Side-chain swaps in a minibinder against RNA polymerase subunit H

A leucine, followed directly by a phenylalanine and a proline, is the landmark of this site on DNA-directed RNA polymerase subunit H from the TACK group of archaea. Nothing was measured at the bench: every structure and effect described here came from computational prediction.

Target sequence: MNVEESLMVPKHEIVSEEEKAELIRRYGPLDLFPKILASDPMVERLGAKPGDLIRIYRDEGIYYRYVVGERRYQG

Starting binder, 92 residues: GLSFSDALKIVLERAEKADDSTVVDNPVDYAEDFMFAAIMENEKYSKSERRKIYRELKSFFKKKRKEFEKLLKKAGGKNPLKALRLFLRKNQ

Computed backbone of the complex, before any changes:
């Protein structure tokens, strides 16, 4: 990955466990959140793991995605 | 309460006010994030109502994914808000 490609994507960061709990309380269980795969290059770059919540800074606001390892109906 | 048609209207109204010049690498992901925020931040409805209707909206968007992707191609391939406006207008 080159620097220009990194600068073109929105900032991503791992949500703290305290804030994650607050977002769950506010919006609902993690399974309701839009998802991102643990294999996604940004997730790997952040060191995020399945179960983490990622904050994404975009021009119009802040968005959240739930990191998952694979899509299975049982888990 | 918050009906499915209300949810489509809420997302569309928010999308019409947003800057539609946005170009992103993953427009489907952007659209999903946008819809989640639009519904969950609408605090005049209860948390239970918002969660229930967002599940319905998410399922609908997944079912209609090919329609959205066609509109995205017509919008130049990387403009999710323009595509989302067209999609929501067609599905009112």
């Amino acid at each position: 990955m080159n620097v220009e490609e990194s600068l073109m994507v929105p900032k991503h960061e791992i949500v703290s466990e305290e804030e994650k709990a607050e977002l769950i309380r506010r919006y609902g269980p993690l399974d309701l959140f839009p998802k991102i795969l643990a294999s996604d290059p940004m997730v790997e770059r952040l060191g995020a793991k399945p179960g983490d919540l990622i904050r994404i800074y975009r021009d119009e606001g802040i968005y959240y995605r739930y990191v998952v390892g694979e899509r299975r109906y049982q888990g | 309460g918050l009906s499915f048609s209300d949810a489509l209207k809420i997302v569309l109204e928010r999308a019409e006010k947003a800057d539609d010049s946005t170009v992103v690498d993953n427009p489907v992901d952007y659209a999903e994030d946008f819809m989640f925020a639009a519904i969950m931040e609408n605090e005049k409805y209860s948390k239970s109502e918002r969660r229930k209707i967002y599940r319905e909206l998410k399922s609908f968007f997944k079912k209609k994914r090919k329609e959205f992707e066609k509109l995205l191609k017509k919008a130049g391939g990387k403009n999710p808000l323009k595509a989302l406006r067209l999609f929501l207008r067609k599905n009112q």

That leucine, Leu32, formed a nonpolar patch with target Tyr27, Phe33 and Pro34, beside strands bearing Arg58, Tyr63 and Arg65. The binder's second helix lay across both regions, and its third helix also met Leu32. Each candidate made one swap in the template, meaning the best design so far, and replaced it only if predicted to bind better.

Candidate 1. A37P replaced a second-helix alanine that rested on target Tyr63. The modeled complex suggested that binding was essentially unchanged, so the template stood. Proline kept the contact, while binder Glu41 reached target Tyr27 and binder Lys58 hydrogen-bonded to the backbone of target Asp31. These additions may have offset proline's usual cost in a helix.

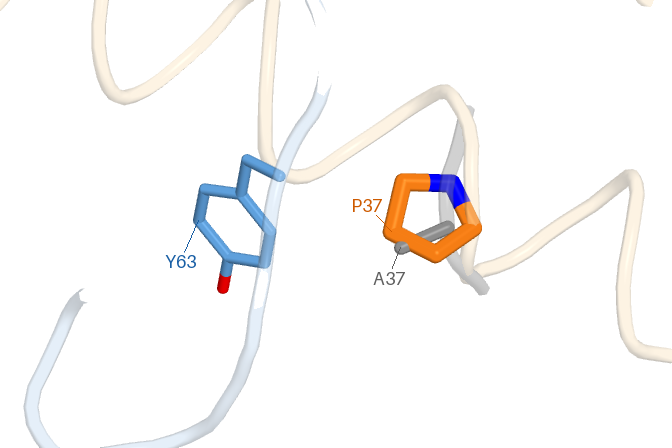
A37P beside target Tyr63, with the old side chain in gray, the new one in orange and target residues in blue. The close-ups each come from a single predicted structure, whose polar contacts are dashed; the text counts only contacts that most of the models share.

Candidate 2. F36W enlarged the second-helix ring that sat against target Tyr27, Leu32, Phe33 and Pro34. The swap seemed, in the model, to hurt binding badly. No reliable binding arrangement emerged, possibly because the indole was too bulky for the space among those residues.

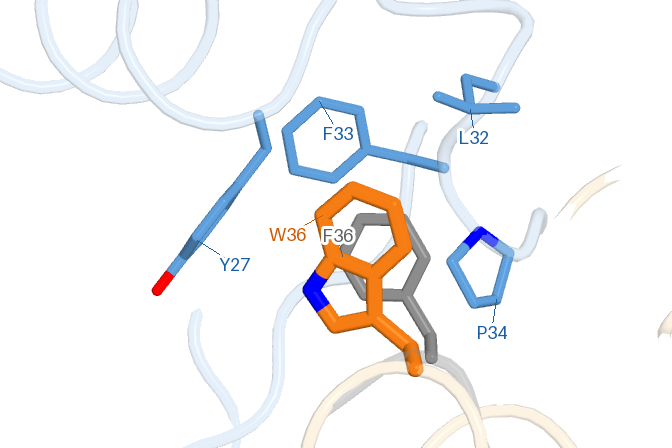
F36W superposed on the template, with target Tyr27, Leu32, Phe33 and Pro34.

Candidate 3. F36I put a branched aliphatic side chain on the same patch. The predicted call was greatly reduced binding. The binder could not be placed with confidence. Isoleucine is hydrophobic but shorter than phenylalanine and not flat, which suggested that shape mattered here.

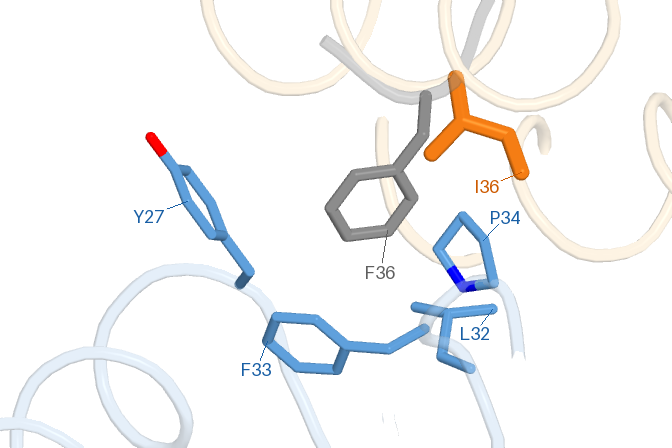
F36I superposed on the template, with target Tyr27, Leu32, Phe33 and Pro34.

Candidate 4. N26Q lengthened a binder loop residue that had no consistent target contact. It left the design a stronger predicted binder and became the template. Gln26 hydrogen-bonded to target Arg65, probably because the extra methylene brought its amide within reach. The gain came despite binder Asp33 losing its salt bridge to target Arg58, and binder Lys47 its packing on target Arg26.

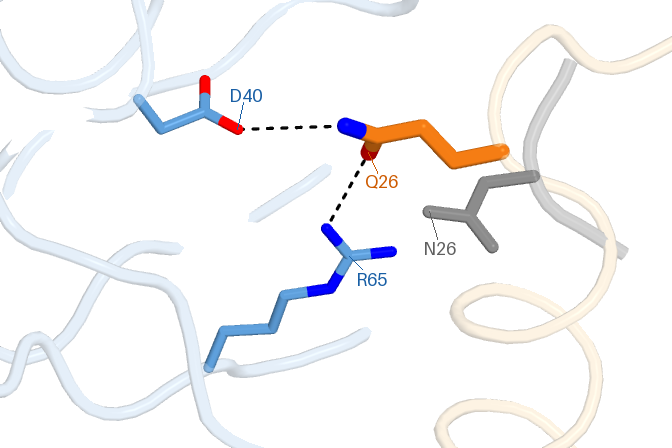
N26Q with target Asp40 and Arg65.

Candidate 5. D33Y replaced the second-helix aspartate that lay against target Tyr63 and Arg65 and formed a salt bridge with the latter. The substitution sharply reduced predicted affinity. The model found no dependable complex. Tyrosine removed the countercharge to the arginine and added bulk, and either could have been responsible.

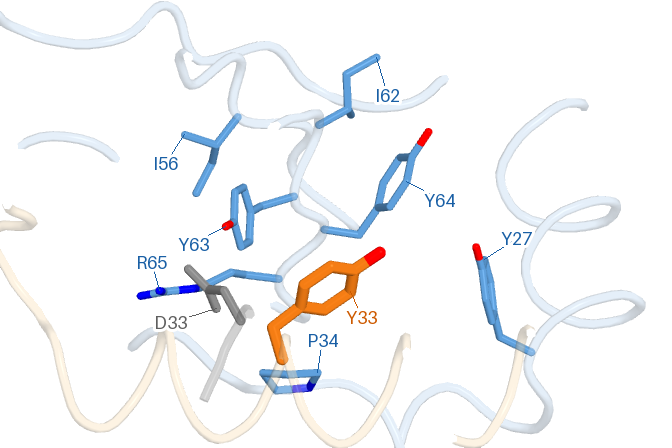
D33Y amid target residues including Tyr27, Pro34, Tyr63 and Arg65.

Candidate 6. F34M changed a second-helix phenylalanine that only grazed target Tyr63. It was worth a look because the prediction showed severely impaired binding, with no well-defined docking position. So faint a contact did not explain this; perhaps flexible methionine supported the binder's own packing less well.

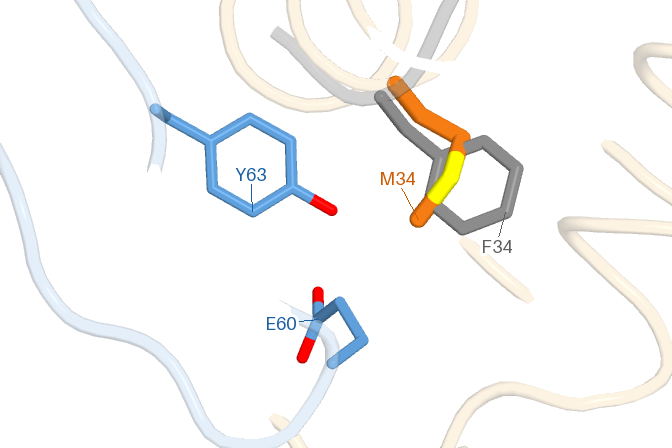
F34M with target Glu60 and Tyr63.

Candidate 7. F34L tried leucine at that same fringe of target Tyr63. The modeled complex suggested tighter binding, and the swap joined N26Q in the template. Leu34 packed on Tyr63, as did Arg14 from the binder's first helix, which also hydrogen-bonded to that tyrosine and to the backbone of target Ile62. Binder Tyr30 gave up packing on target Glu60, and binder Arg51 lost contacts at target Arg25 and Tyr27. Leucine, smaller than phenylalanine and less flexible than methionine, may have let both helices settle against the strand.

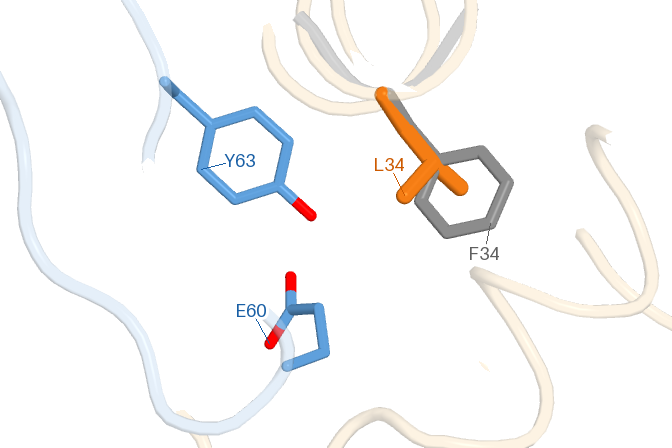
F34L with target Glu60 and Tyr63.

Candidate 8. F36L offered leucine in place of the ring contacting target Tyr27, Leu32, Phe33 and Pro34. It appeared very damaging to predicted binding, and the binder's placement was again uncertain. Leucine suits a helix better than isoleucine does, so the missing flat ring was the likelier shared problem.

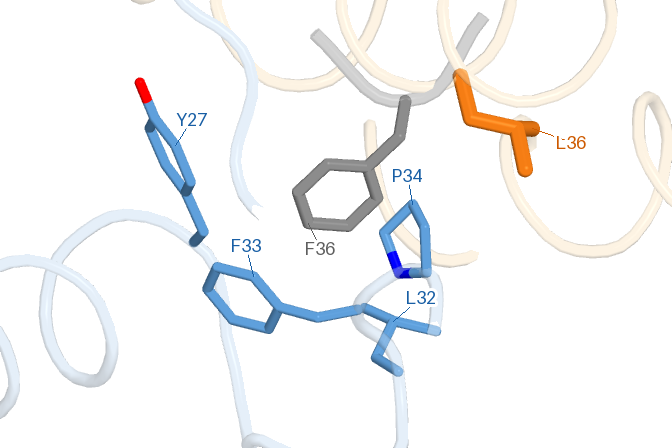
F36L superposed on the template, with target Tyr27, Leu32, Phe33 and Pro34.

Candidate 9. E41G removed a second-helix glutamate that just brushed target Tyr27 and Ile62. The predicted call was a steep fall in binding. No convincing complex formed. Those marginal contacts hardly accounted for it, but glycine may have destabilized the helix carrying much of the interface.

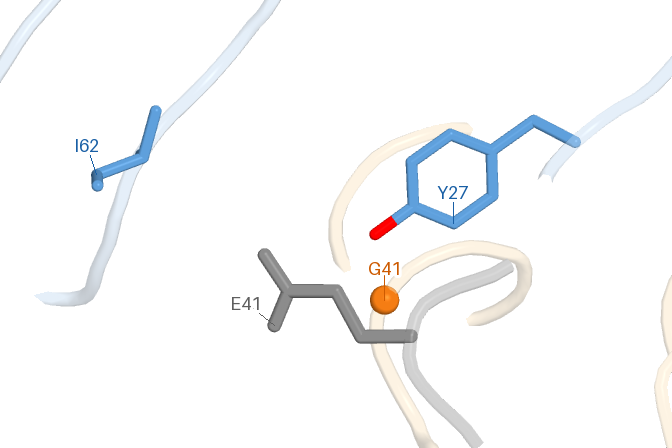
E41G with target Tyr27 and Ile62.

Candidate 10. M40P replaced the second-helix methionine lying on target Tyr27 and Leu32. It left the design a far weaker predicted binder, with no trustworthy docked structure. Proline lacks both methionine's nonpolar reach and a backbone amide hydrogen, so packing and helix geometry may have suffered together.

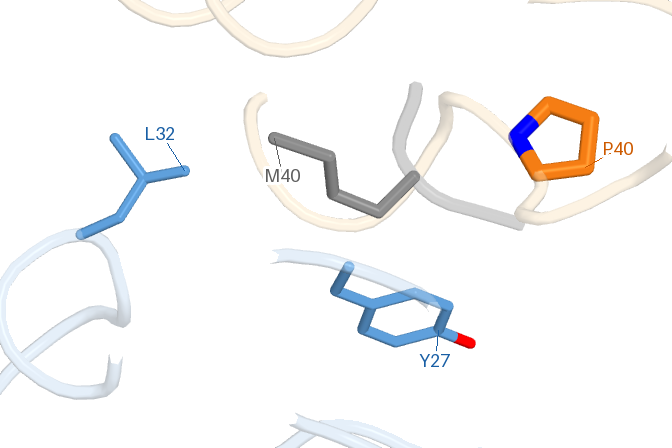
M40P superposed on the template, with target Tyr27 and Leu32.

Candidate 11. R50Q altered a third-helix arginine that hydrogen-bonded to the backbone of target Arg26. The substitution reduced computed affinity, though less drastically than the preceding losses. Gln50 held no lasting target contact, and binder Arg14 lost its bond to the target Ile62 backbone. Glutamine was probably too short to take over from arginine.

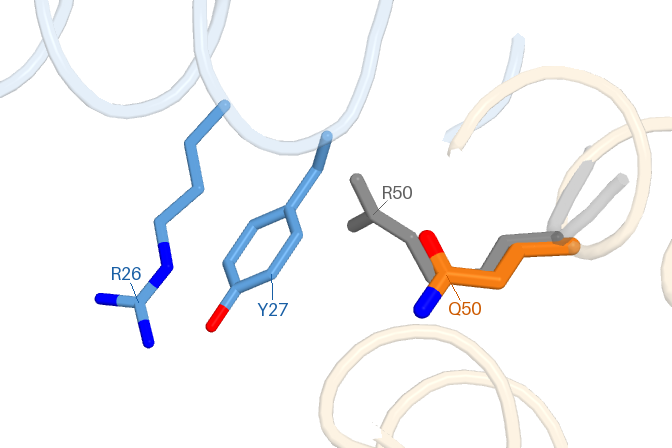
R50Q with target Arg26 and Tyr27.

Candidate 12. L34T exchanged the leucine packed on target Tyr63 for threonine. It merited a look because predicted binding was heavily impaired, and the complex could not be modeled reliably. Small, polar and beta-branched, threonine probably neither filled leucine's space nor supported the helix as well.

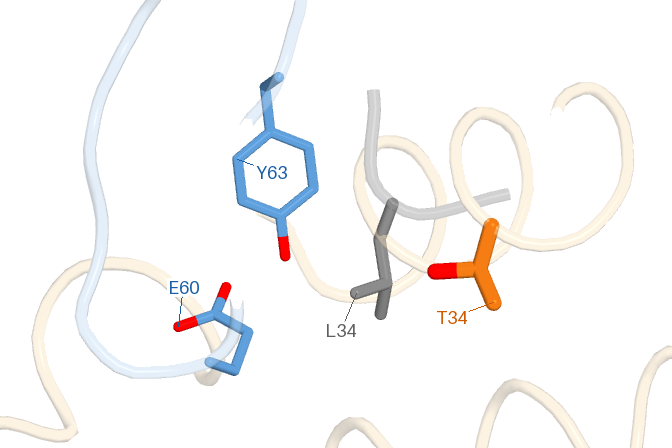
L34T superposed on the template, with target Glu60 and Tyr63.

Candidate 13. R14E reversed the charge of the first-helix arginine that packed on target Tyr63 and hydrogen-bonded to it and to the Ile62 backbone. The modeled complex suggested much looser binding. Glu14 made no steady contact and the binder shifted, pulling its Leu34 off Tyr63 and its Ala18 off target Glu60. New contacts from binder Arg51 and Lys58 did not compensate. Glutamate cannot donate a hydrogen bond to a backbone carbonyl, and nearby Glu60 may have repelled it.

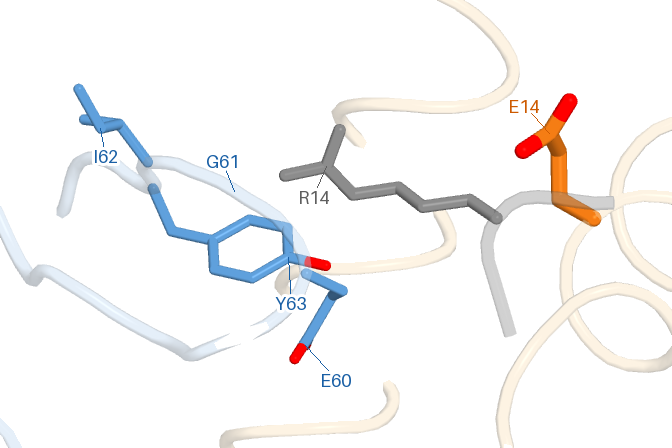
R14E with target Glu60, Gly61, Ile62 and Tyr63.

Candidate 14. K62L changed a third-helix lysine with no regular target contact. It seemed to help binding in the prediction and was carried into the template. Leu62 also stayed clear of the target, so contacts did not explain the gain. Better packing within the binder was one possibility.

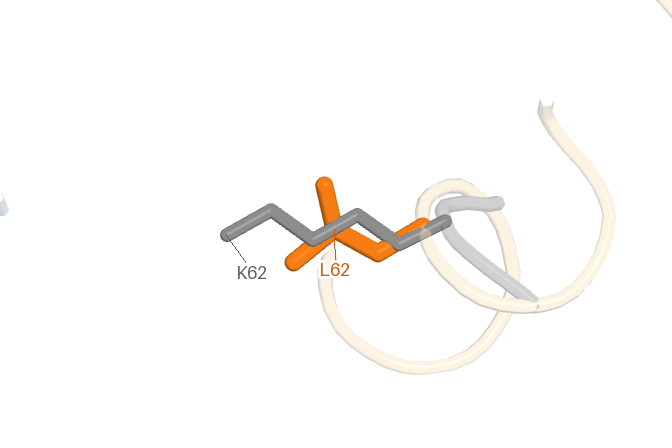
K62L, with no target residue near enough to be drawn.

Candidate 15. E32P replaced a second-helix glutamate that by now rested on target Pro34. The predicted call was much weaker binding. Proline scarcely reached Pro34, and binder Asp33 stopped packing on target Arg65. Binder Val23 met target Leu7, but binder Asp25 came close to the like-charged target Asp40. Proline may have distorted the helix just before Asp33.

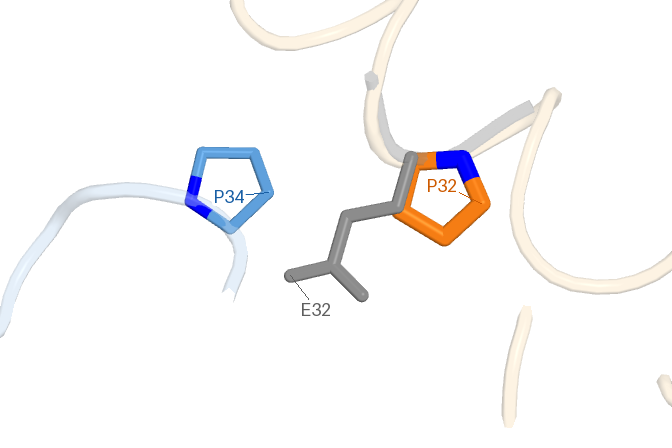
E32P beside target Pro34.

Candidate 16. F36I was tried again on the updated template, where Phe36 still contacted target Tyr27, Leu32, Phe33 and Pro34. It left the design a far weaker binder in the model. The binder docked differently, with Ile36 only skimming target Tyr73, suggesting that the ring had helped fix its orientation.

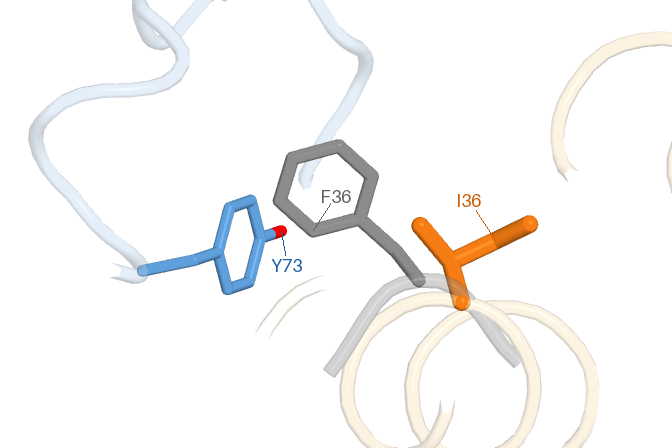
F36I near target Tyr73, with the template superposed on the candidate.

The best design was candidate 14, carrying N26Q/F34L/K62L. It was predicted to bind far better than the starting binder, with a confidently modeled interface.

Final sequence: GLSFSDALKIVLERAEKADDSTVVDQPVDYAEDLMFAAIMENEKYSKSERRKIYRELKSFFLKKRKEFEKLLKKAGGKNPLKALRLFLRKNQ

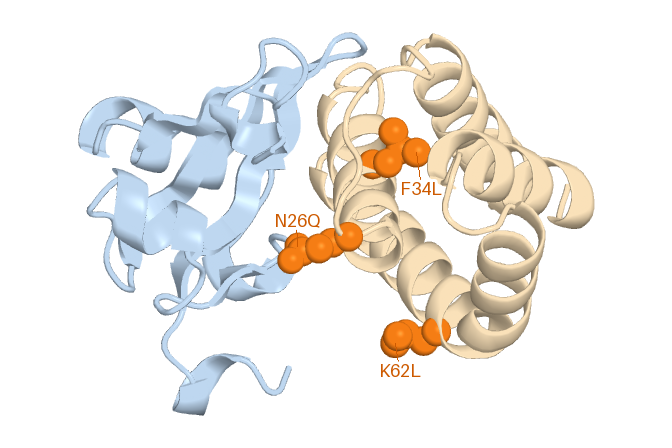
The whole final complex, with the target pale blue, the binder pale orange and side chains that differ from the start as orange spheres.

On the target's Tyr27/Leu32/Phe33/Pro34 patch, the predictions favored phenylalanine at binder position 36; the larger ring and both aliphatic replacements fared much worse. Binder Met40 supplied adjoining nonpolar packing, and binder Arg51, Tyr54 and Arg55 also covered Leu32, though those three were never varied.

Around target Tyr63, the predictions favored a compact, nonpolar leucine at binder position 34 and a long, positive hydrogen-bond donor, arginine, at 14. They also favored a small acid at 33 to pair with target Arg65, and arginine at 50 to reach the target Arg26 backbone. Binder Gln26 and Leu62 were worth keeping, although neither held a steady target contact in the final model.

The models argued against an acid at binder position 14, tyrosine at 33, and methionine or threonine at 34. They also disfavored proline at 32 or 40 and glycine at 41, all in the binder's second helix, where proline was tolerated at 37 but brought no predicted benefit.